Recognition of phytanoyl-CoA dioxygenase domain-containing protein 1 by a minibinder

This site on metazoan phytanoyl-CoA dioxygenase domain-containing protein 1 poses a twofold chemical problem: a binder must cover nonpolar side chains spread over several strands while satisfying the backbone groups and charged loops beside them.

Target sequence: MCVQRILYIYTPLILTCLCILQPPKIGAVVSPHQDSTFLYTDPMRLVGFWIALEDCTTTNGCLWFIPKSHTDGITRRMVRNPEGSDPPTIFRGEDRAYRDEEFIPGEVKKGALVLIHGEVVHKSEANRSDKSRHIYTFHMFEQESKWSKENWQQPTEEHPFPSLYTFQ

Starting 85-residue minibinder: ERILARLLKHGLSPSMRRLLAQLIRIVLEQAAEDGDDDDDDVYFYVVIFTEDDIREVAKEVTDDEDEQERIEDDYYRFIDFAADQ

Predicted starting complex, target first:
């Protein structure tokens, strides 16, 4: 019998976008990043879910990622500003530049599920096609890990992180 | 935010919840194991699950073939529901 882990569903923060419509020829660019820079857990147990609601290609904003880039951990953190509210957050660590040659495309067909380790470097390009591109994305982490108090996003009594197994 | 709650409430059958939990376990366990003895060139920790892969994960969730089929059906119903929102 497998021991089941209690998993939290990370809900509606900027990074959990429900269904992202990318309009033709103006689709959003997402700069290279590691999700755990923003969504840090100790130990790292964050996984992003990225579901293709239609075919995703290099012309309509598929994911690009750097193979094995998760092995060295995150290069920086976005944390609440200890010196006040202006700016409300700061980055700690190094803003590493990545060469385009390091990325490979993650082209997928409609219905594919892409699981993104919290420390892998990934990005998306602009949607250059004539059609919208829809995806559905959210994050989950293991309840046993500690959600960092330094993360800008925090659960509250009014808006807790729901548990996968008890979510109604 | 309201849309997410509706999608999760209507799309997260017990079968779907078991599938998602197994998928996370696969990713996190593979990340830990690959650092020990495996050739890391073949593992890049973005895992793409096609239709055949979802079917194989369903077999890891349960030995009951009817339940395996329900897990696959629930996954694609969730996709269709999300696409309609």
């Amino acid at each position: 019998m497998c021991v089941q882990r209690i998993l939290y569903i990370y809900t509606p923060l900027i990074l959990t976008c429900l269904c992202i419509l990318q309009p033709p020829k103006i689709g959003a660019v997402v700069s290279p990043h590691q999700d755990s820079t923003f969504l840090y857990t100790d130990p790292m147990r964050l996984v992003g879910f990225w579901i293709a609601l239609e075919d995703c290609t290099t012309t309509n904003g598929c994911l690009w990622f750097i193979p094995k880039s998760h092995t060295d951990g995150i290069t920086r953190r976005m944390v609440r500003n200890p010196e006040g509210s202006d700016p409300p957050t700061i980055f700690r660590g190094e803003d590493r530049a990545y060469r385009d040659e390091e990325f490979i495309p993650g082209e997928v067909k409609k219905g594919a599920l892409v699981l993104i380790h919290g420390e892998v470097v990934h990005k998306s390009e602009a949607n250059r096609s004539d059609k919208s591109r829809h995806i559905y994305t959210f994050h989950m982490f293991e309840q046993e890990s500690k959600w960092s108090k330094e993360n800008w996003q925090q659960p509250t009594e009014e808006h807790p992180f729901p548990s996968l197994y008890t979510f109604q | 935010e309201r849309i997410l709650a509706r999608l999760l409430k209507h799309g997260l059958s017990p079968s779907m919840r078991r599938l998602l939990a197994q998928l996370i376990r696969i990713v996190l366990e593979q990340a830990a194991e690959d650092g020990d003895d495996d050739d890391d060139d073949v593992y890049f920790y973005v895992v793409i699950f096609t239709e055949d892969d979802i079917r194989e994960v369903a077999k890891e969730v349960t030995d009951d073939e009817d339940e395996q089929e329900r897990i696959e059906d629930d996954y694609y119903r969730f996709i269709d529901f999300a696409a309609d929102q």

All structures and binding effects here are computed, not measured. Each variant makes substitutions in the parent, the best binder up to that point.

Variant 1. L28Y replaces a helix 2 leucine that lies against target Arg45, Val47 and Glu142. The variant is predicted to outperform the parent by a wide margin and replaces it. In a shifted pose, the tyrosine meets target Ile9 and Val47, and binder Leu20 and Phe44 gain contacts. The larger ring may favor better overall seating.

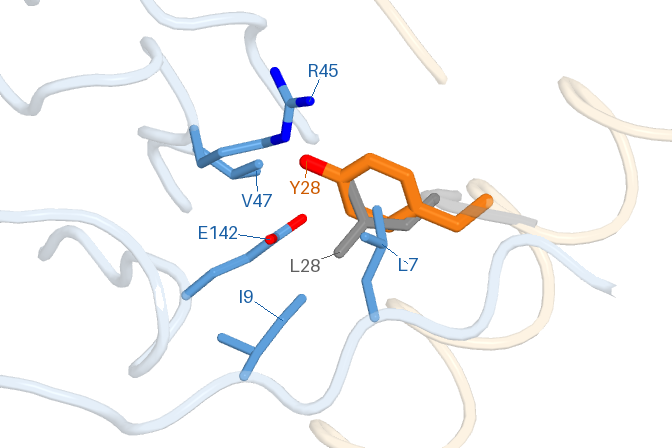
L28Y with the parent laid onto the new pose: old side chain gray, new orange, and target residues, including Ile9, Arg45, Val47 and Glu142, blue. In every panel, a dashed line is a polar contact in that particular model; only those that persist from model to model count as bonds in the text.

Variant 2. L12F alters a loop residue with no steady partner, and I79M a helix 4 residue touching target Ile51, Leu53 and Gly111. The computed verdict is much worse binding. No reliable pose emerges, so contacts cannot explain the loss.

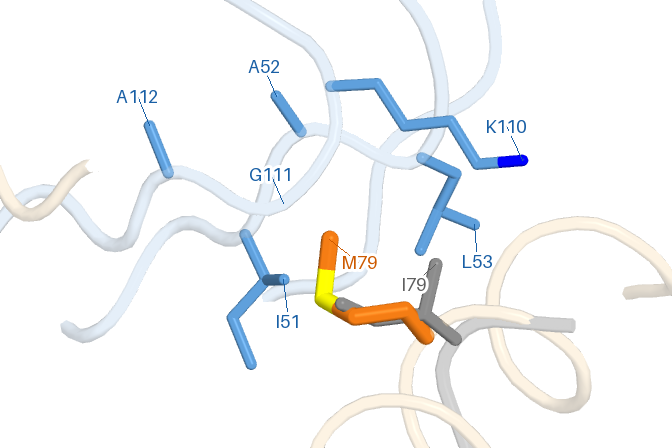
I79M laid onto the parent's pose, near target Ile51, Leu53 and Gly111.

Variant 3. I24Y enlarges a helix 2 contact with target Phe49, while A83M lengthens a helix 4 residue grazing target Leu53. Affinity is estimated to be lower than the parent's. The tyrosine hydrogen-bonds to the backbone of target Arg45 and Glu142, and the methionine meets target Leu53 and Lys110. The binder shifts, however, and contacts lost elsewhere may outweigh these gains.

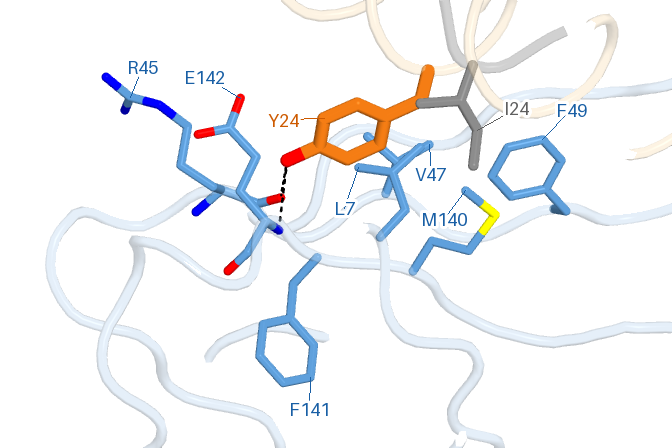
I24Y among target Arg45, Val47, Phe49 and Glu142.

Variant 4. Y45R replaces a loop tyrosine resting on target Pro67, Lys68, His70 and Val120. It makes predicted binding much weaker. Arginine keeps the backbone hydrogen bond to target His117 but leaves Pro67 and Lys68, perhaps because the lysine repels its positive charge.

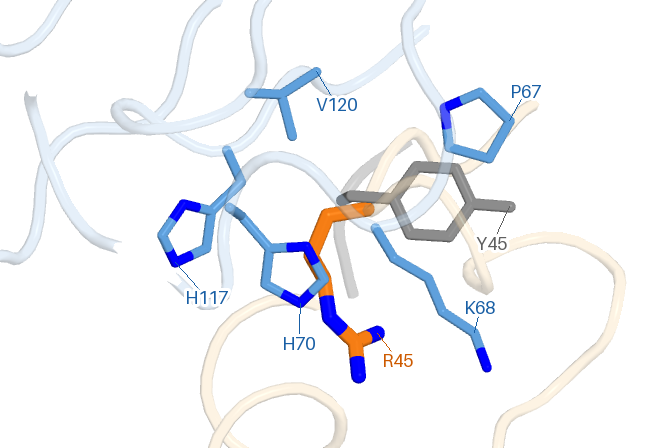
Y45R beside target Pro67, Lys68, His70 and His117.

Variant 5. V27A in helix 2 and F49L in the binder's strand shrink two side chains touching target Leu115. In consequence, modelled binding worsens. The alanine only grazes Leu115, and the new leucine loses it while still holding target Leu113. Poorer nonpolar coverage is a likely cause.

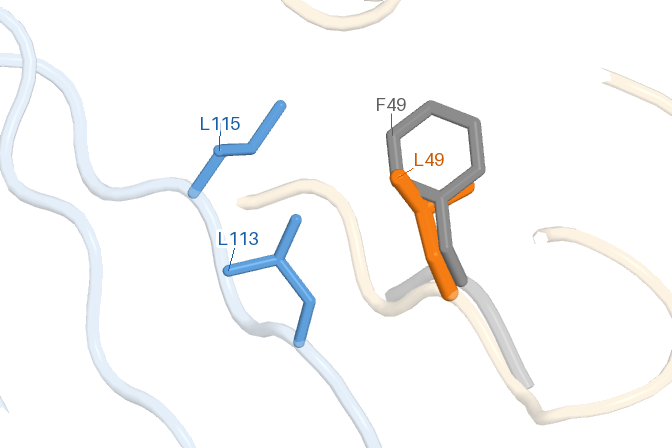
F49L beside target Leu113 and Leu115.

Variant 6. R17L changes a helix 2 residue lying on target Leu164 and Phe167, and I24W one touching target Phe49. The predicted affinity they confer trails the parent's by far. The leucine keeps both partners and the tryptophan reaches several more, but binder Ala21 and Phe44 lose contacts. Bulk at position 24 may again displace the binder, although neither substitution is isolated.

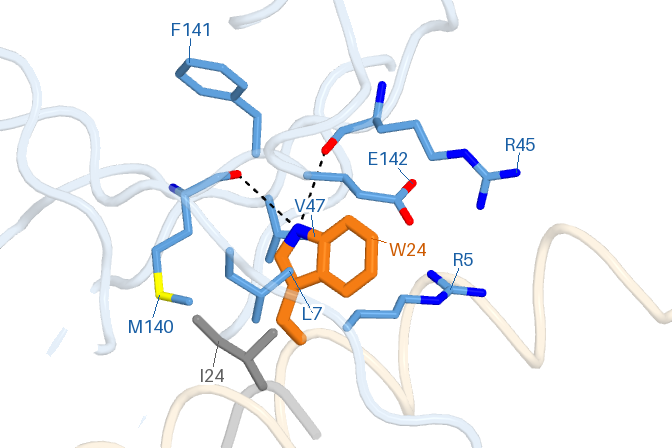
I24W among target Arg45, Val47, Met140 and Glu142.

Variant 7. A31Q and A32L replace helix 2 alanines that lack steady target contacts. The variant is predicted to outperform the parent, and both substitutions are kept. The leucine reaches target Ile6, the glutamine finds no steady partner, and binder Val42 meets target His117. Added nonpolar burial plausibly contributes.

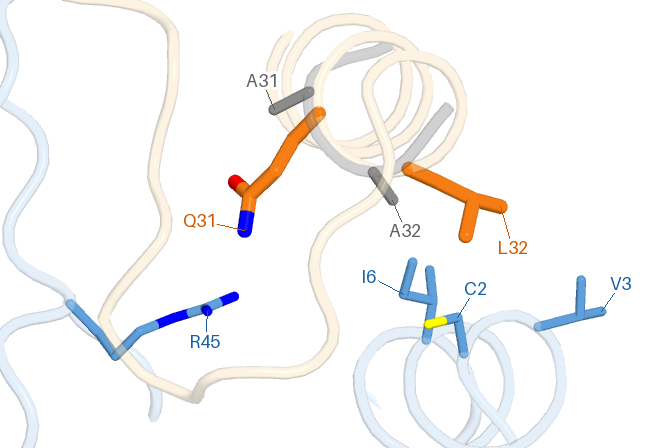
A31Q and A32L near target Val3, Ile6 and Arg45.

Variant 8. A21R enlarges a helix 2 contact with target Tyr165, and F78W a helix 4 contact with target Tyr136. The computed verdict is much poorer binding. The arginine hydrogen-bonds to Tyr165, while the tryptophan moves to target Ile51 and Phe138. Binder Arg17 and Leu20 each lose a partner, suggesting that the added bulk disturbs existing packing.

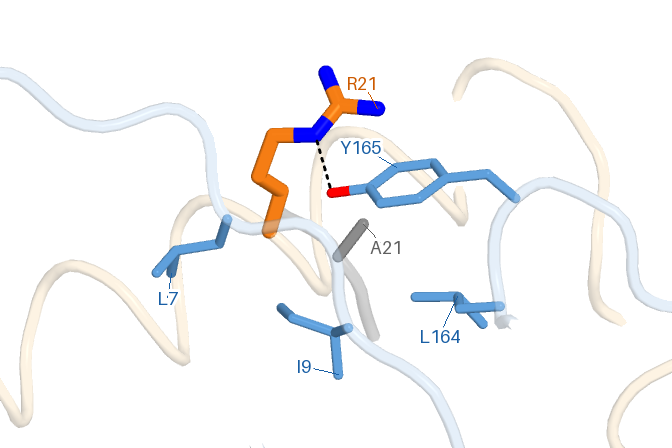
A21R beside target Leu164 and Tyr165.

Variant 9. L12I alters a residue now touching target Phe167, and F49I removes the ring spanning target Leu113 and Leu115. Estimated affinity falls below the parent's. Binder Ile12 keeps its partner, but Ile49 loses target Leu115, as leucine does there. The ring's reach probably matters.

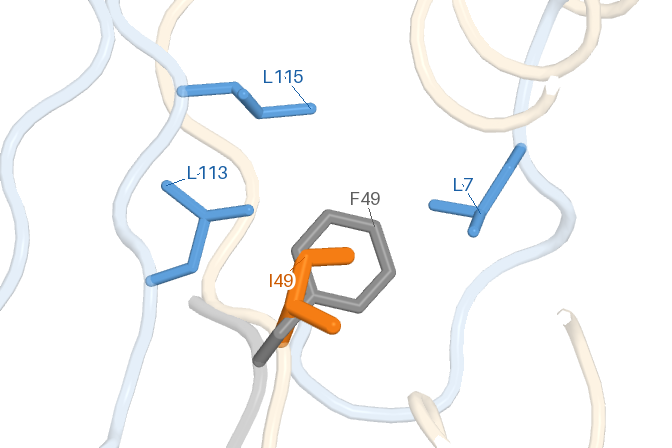
F49I beside target Leu113 and Leu115.

Variant 10. R17W replaces an arginine hydrogen-bonded to the backbone of target Leu164, and I54F a helix 3 residue skimming target Gly111 and Leu113. Together they make predicted binding far weaker. The phenylalanine settles on Leu113, while the tryptophan loses the hydrogen bond and reaches target Phe138 and Met140. It may compete with binder Leu20, which loses Met140.

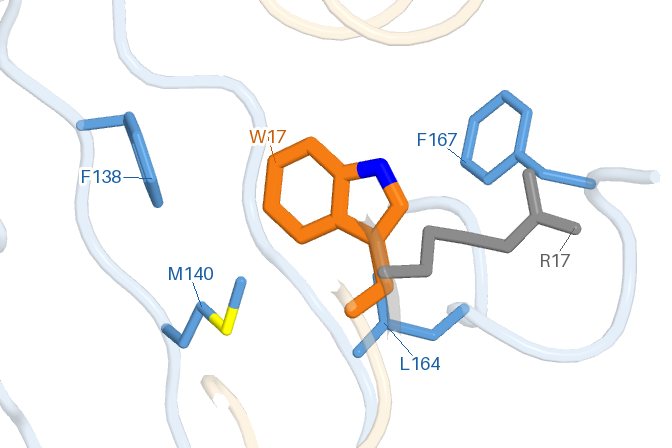
R17W among target Phe138, Met140, Leu164 and Phe167.

Variant 11. L23G removes a side chain touching target Leu113, and E29V changes a residue whose backbone hydrogen-bonds to target Tyr10. Modelled binding worsens sharply, leaving no dependable pose. Glycine and valine both favor helices less than the residues they replace, so helix 2 may be destabilized.

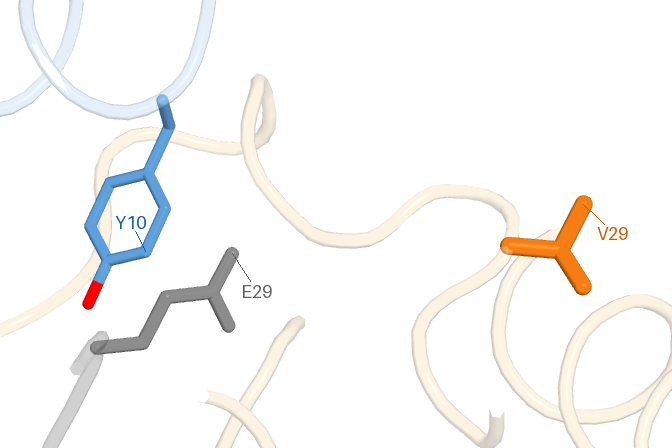
E29V laid onto the parent's pose, near target Tyr10.

Variant 12. Q31H changes a residue without a steady partner, and Y45K replaces the ring touching target Phe65, Pro67, Lys68, His70 and Val120. The expected affinity trails the parent's by a large margin. Of those five partners the lysine keeps only His70, and neighboring binder residues lose backbone hydrogen bonds. As with arginine, positive charge seems ill suited here.

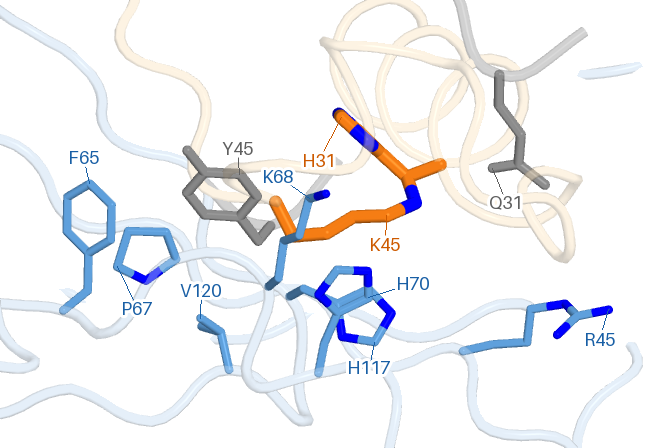
Y45K and Q31H with target Arg45, Lys68, His70 and His117.

Variant 13. Y45S removes the same ring, while I54D puts a charge where isoleucine brushes target Gly111 and Leu113. The variant is predicted to underperform the parent severely. No trustworthy pose is available to explain this, although desolvating a carboxylate beside a leucine could be costly.

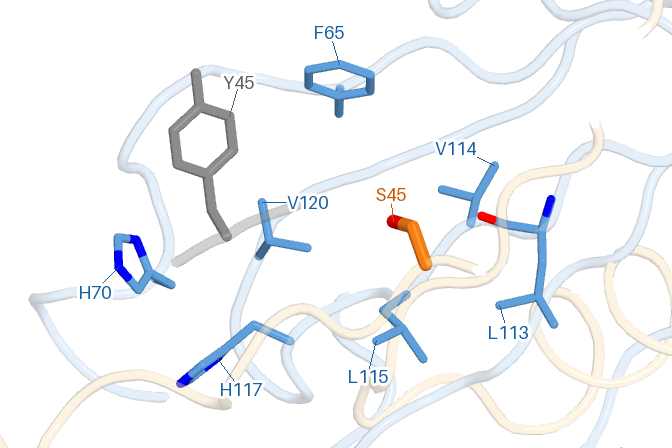
Y45S laid onto the parent's pose, near target Phe65, His70 and His117.

Variant 14. F44D replaces a loop residue that touches target His117 and hydrogen-bonds through its backbone to target His70, and Y45G removes the adjacent, extensively packed tyrosine ring. The computed verdict is improved binding, and this becomes the parent. The aspartate forms a salt bridge and a backbone hydrogen bond with target Lys68, while glycine keeps the backbone bond to His117. The tyrosine is thus dispensable in this pairing, possibly because glycine's flexibility lets the aspartate reach the lysine.

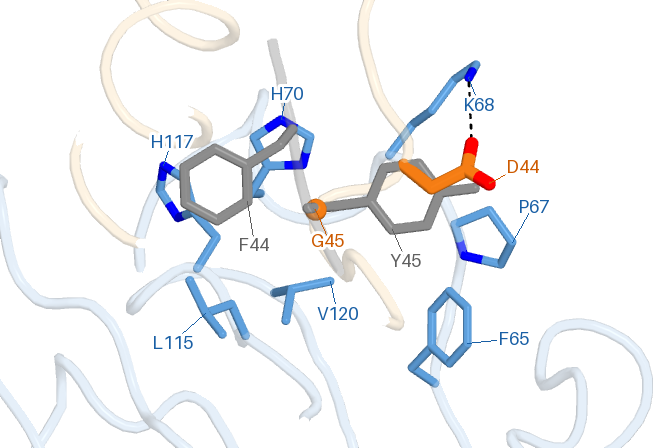
F44D and Y45G beside target Pro67, Lys68, His70 and His117.

Variant 15. R2S changes a residue with no steady target contact, and A83K one that just reaches target Leu53. Affinity is estimated to be higher than the parent's, and both are carried forward. The lysine lies against Leu53 despite the like charge of nearby target Lys110, and binder Leu4 and Leu8 gain target Pro162. Better packing may be responsible, but neither substitution can be credited alone.

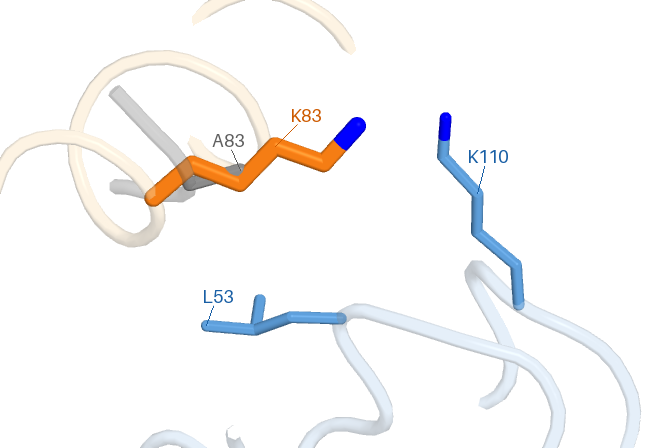
A83K beside target Leu53 and Lys110.

Variant 16. D36E lengthens a helix 2 residue lacking a steady partner, and V47I a strand residue paired with the backbone of target Leu115. They make predicted binding essentially no different. The glutamate remains free and the pairing persists, presumably because it needs only main-chain atoms.

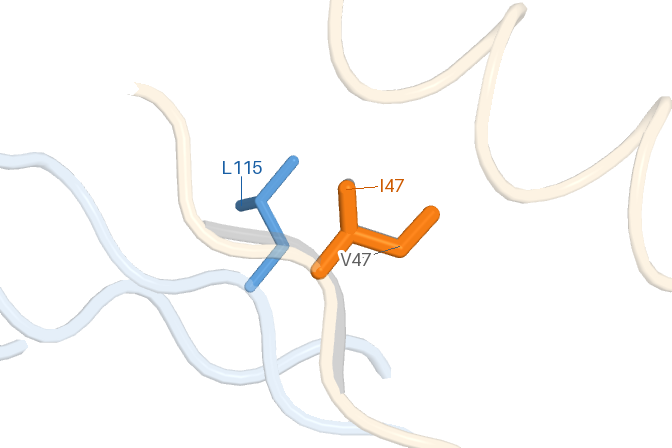
V47I beside target Leu115.

Variant 17. V47I, at the same backbone pairing, now accompanies E51Q, at a helix 3 contact with target Gly111. Modelled binding holds, and the parent stays. The glutamine adds a hydrogen bond to the backbone of target Lys110, which may only repay the cost of displacing water.

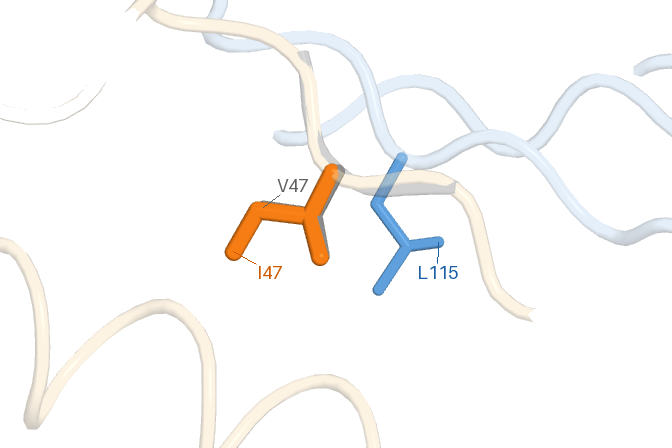
V47I with target Leu115.

Variant 18. L7F enlarges a helix 1 residue touching target Tyr136 and Phe138, while D40S alters a loop residue without steady contacts. The predicted affinity roughly equals the parent's, and neither is kept. The serine remains free and the phenylalanine meets the same two rings, suggesting that leucine already covers them adequately.

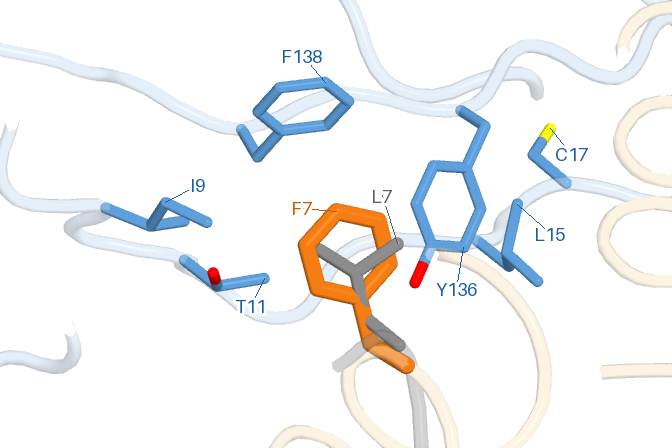
L7F near target Leu15, Tyr136 and Phe138.

The best design is variant 15, carrying R2S, L28Y, A31Q, A32L, F44D, Y45G and A83K. It is predicted to bind far better than the starting design, with a confidently modelled interface.

Final sequence: ESILARLLKHGLSPSMRRLLAQLIRIVYEQQLEDGDDDDDDVYDGVVIFTEDDIREVAKEVTDDEDEQERIEDDYYRFIDFAKDQ

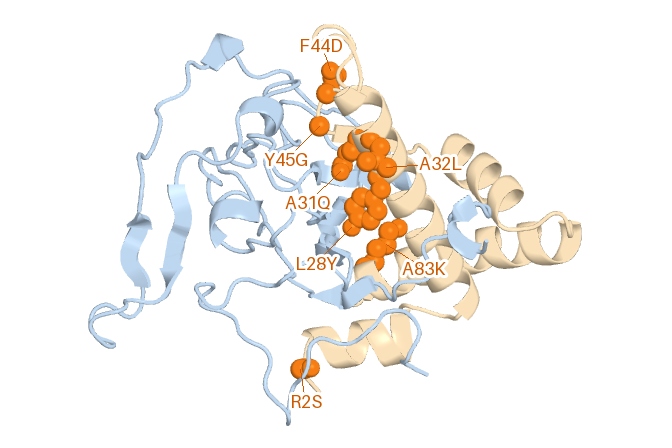
The final complex, with target pale blue, binder pale orange and side chains differing from the start as orange spheres.

The predictions favor backbone pairing flanked by closely fitted nonpolar side chains. Binder Gly45, Val47 and Phe49 pair with target His117, Leu115 and Leu113, and position 49 appears to need a ring to cover Leu115. Binder Leu20, Leu23, Ile24 and Val27 supply aliphatic packing on the target's strands, while Leu7 and Phe78 meet target Tyr136. Tyrosine is favored at binder position 28, where in the final complex it hydrogen-bonds to the backbone of target Arg45 and Glu142. At the margins, the favored binder has Arg17 bonded to the backbone of target Leu164, and Asp44, together with Gly45, facing target Lys68.

The predictions disfavor positive charge at binder position 45. On the weaker evidence of paired substitutions, they also disfavor large aromatics at 17 and 24, added bulk at 21 and 78, and smaller side chains at 23, 27 and 49.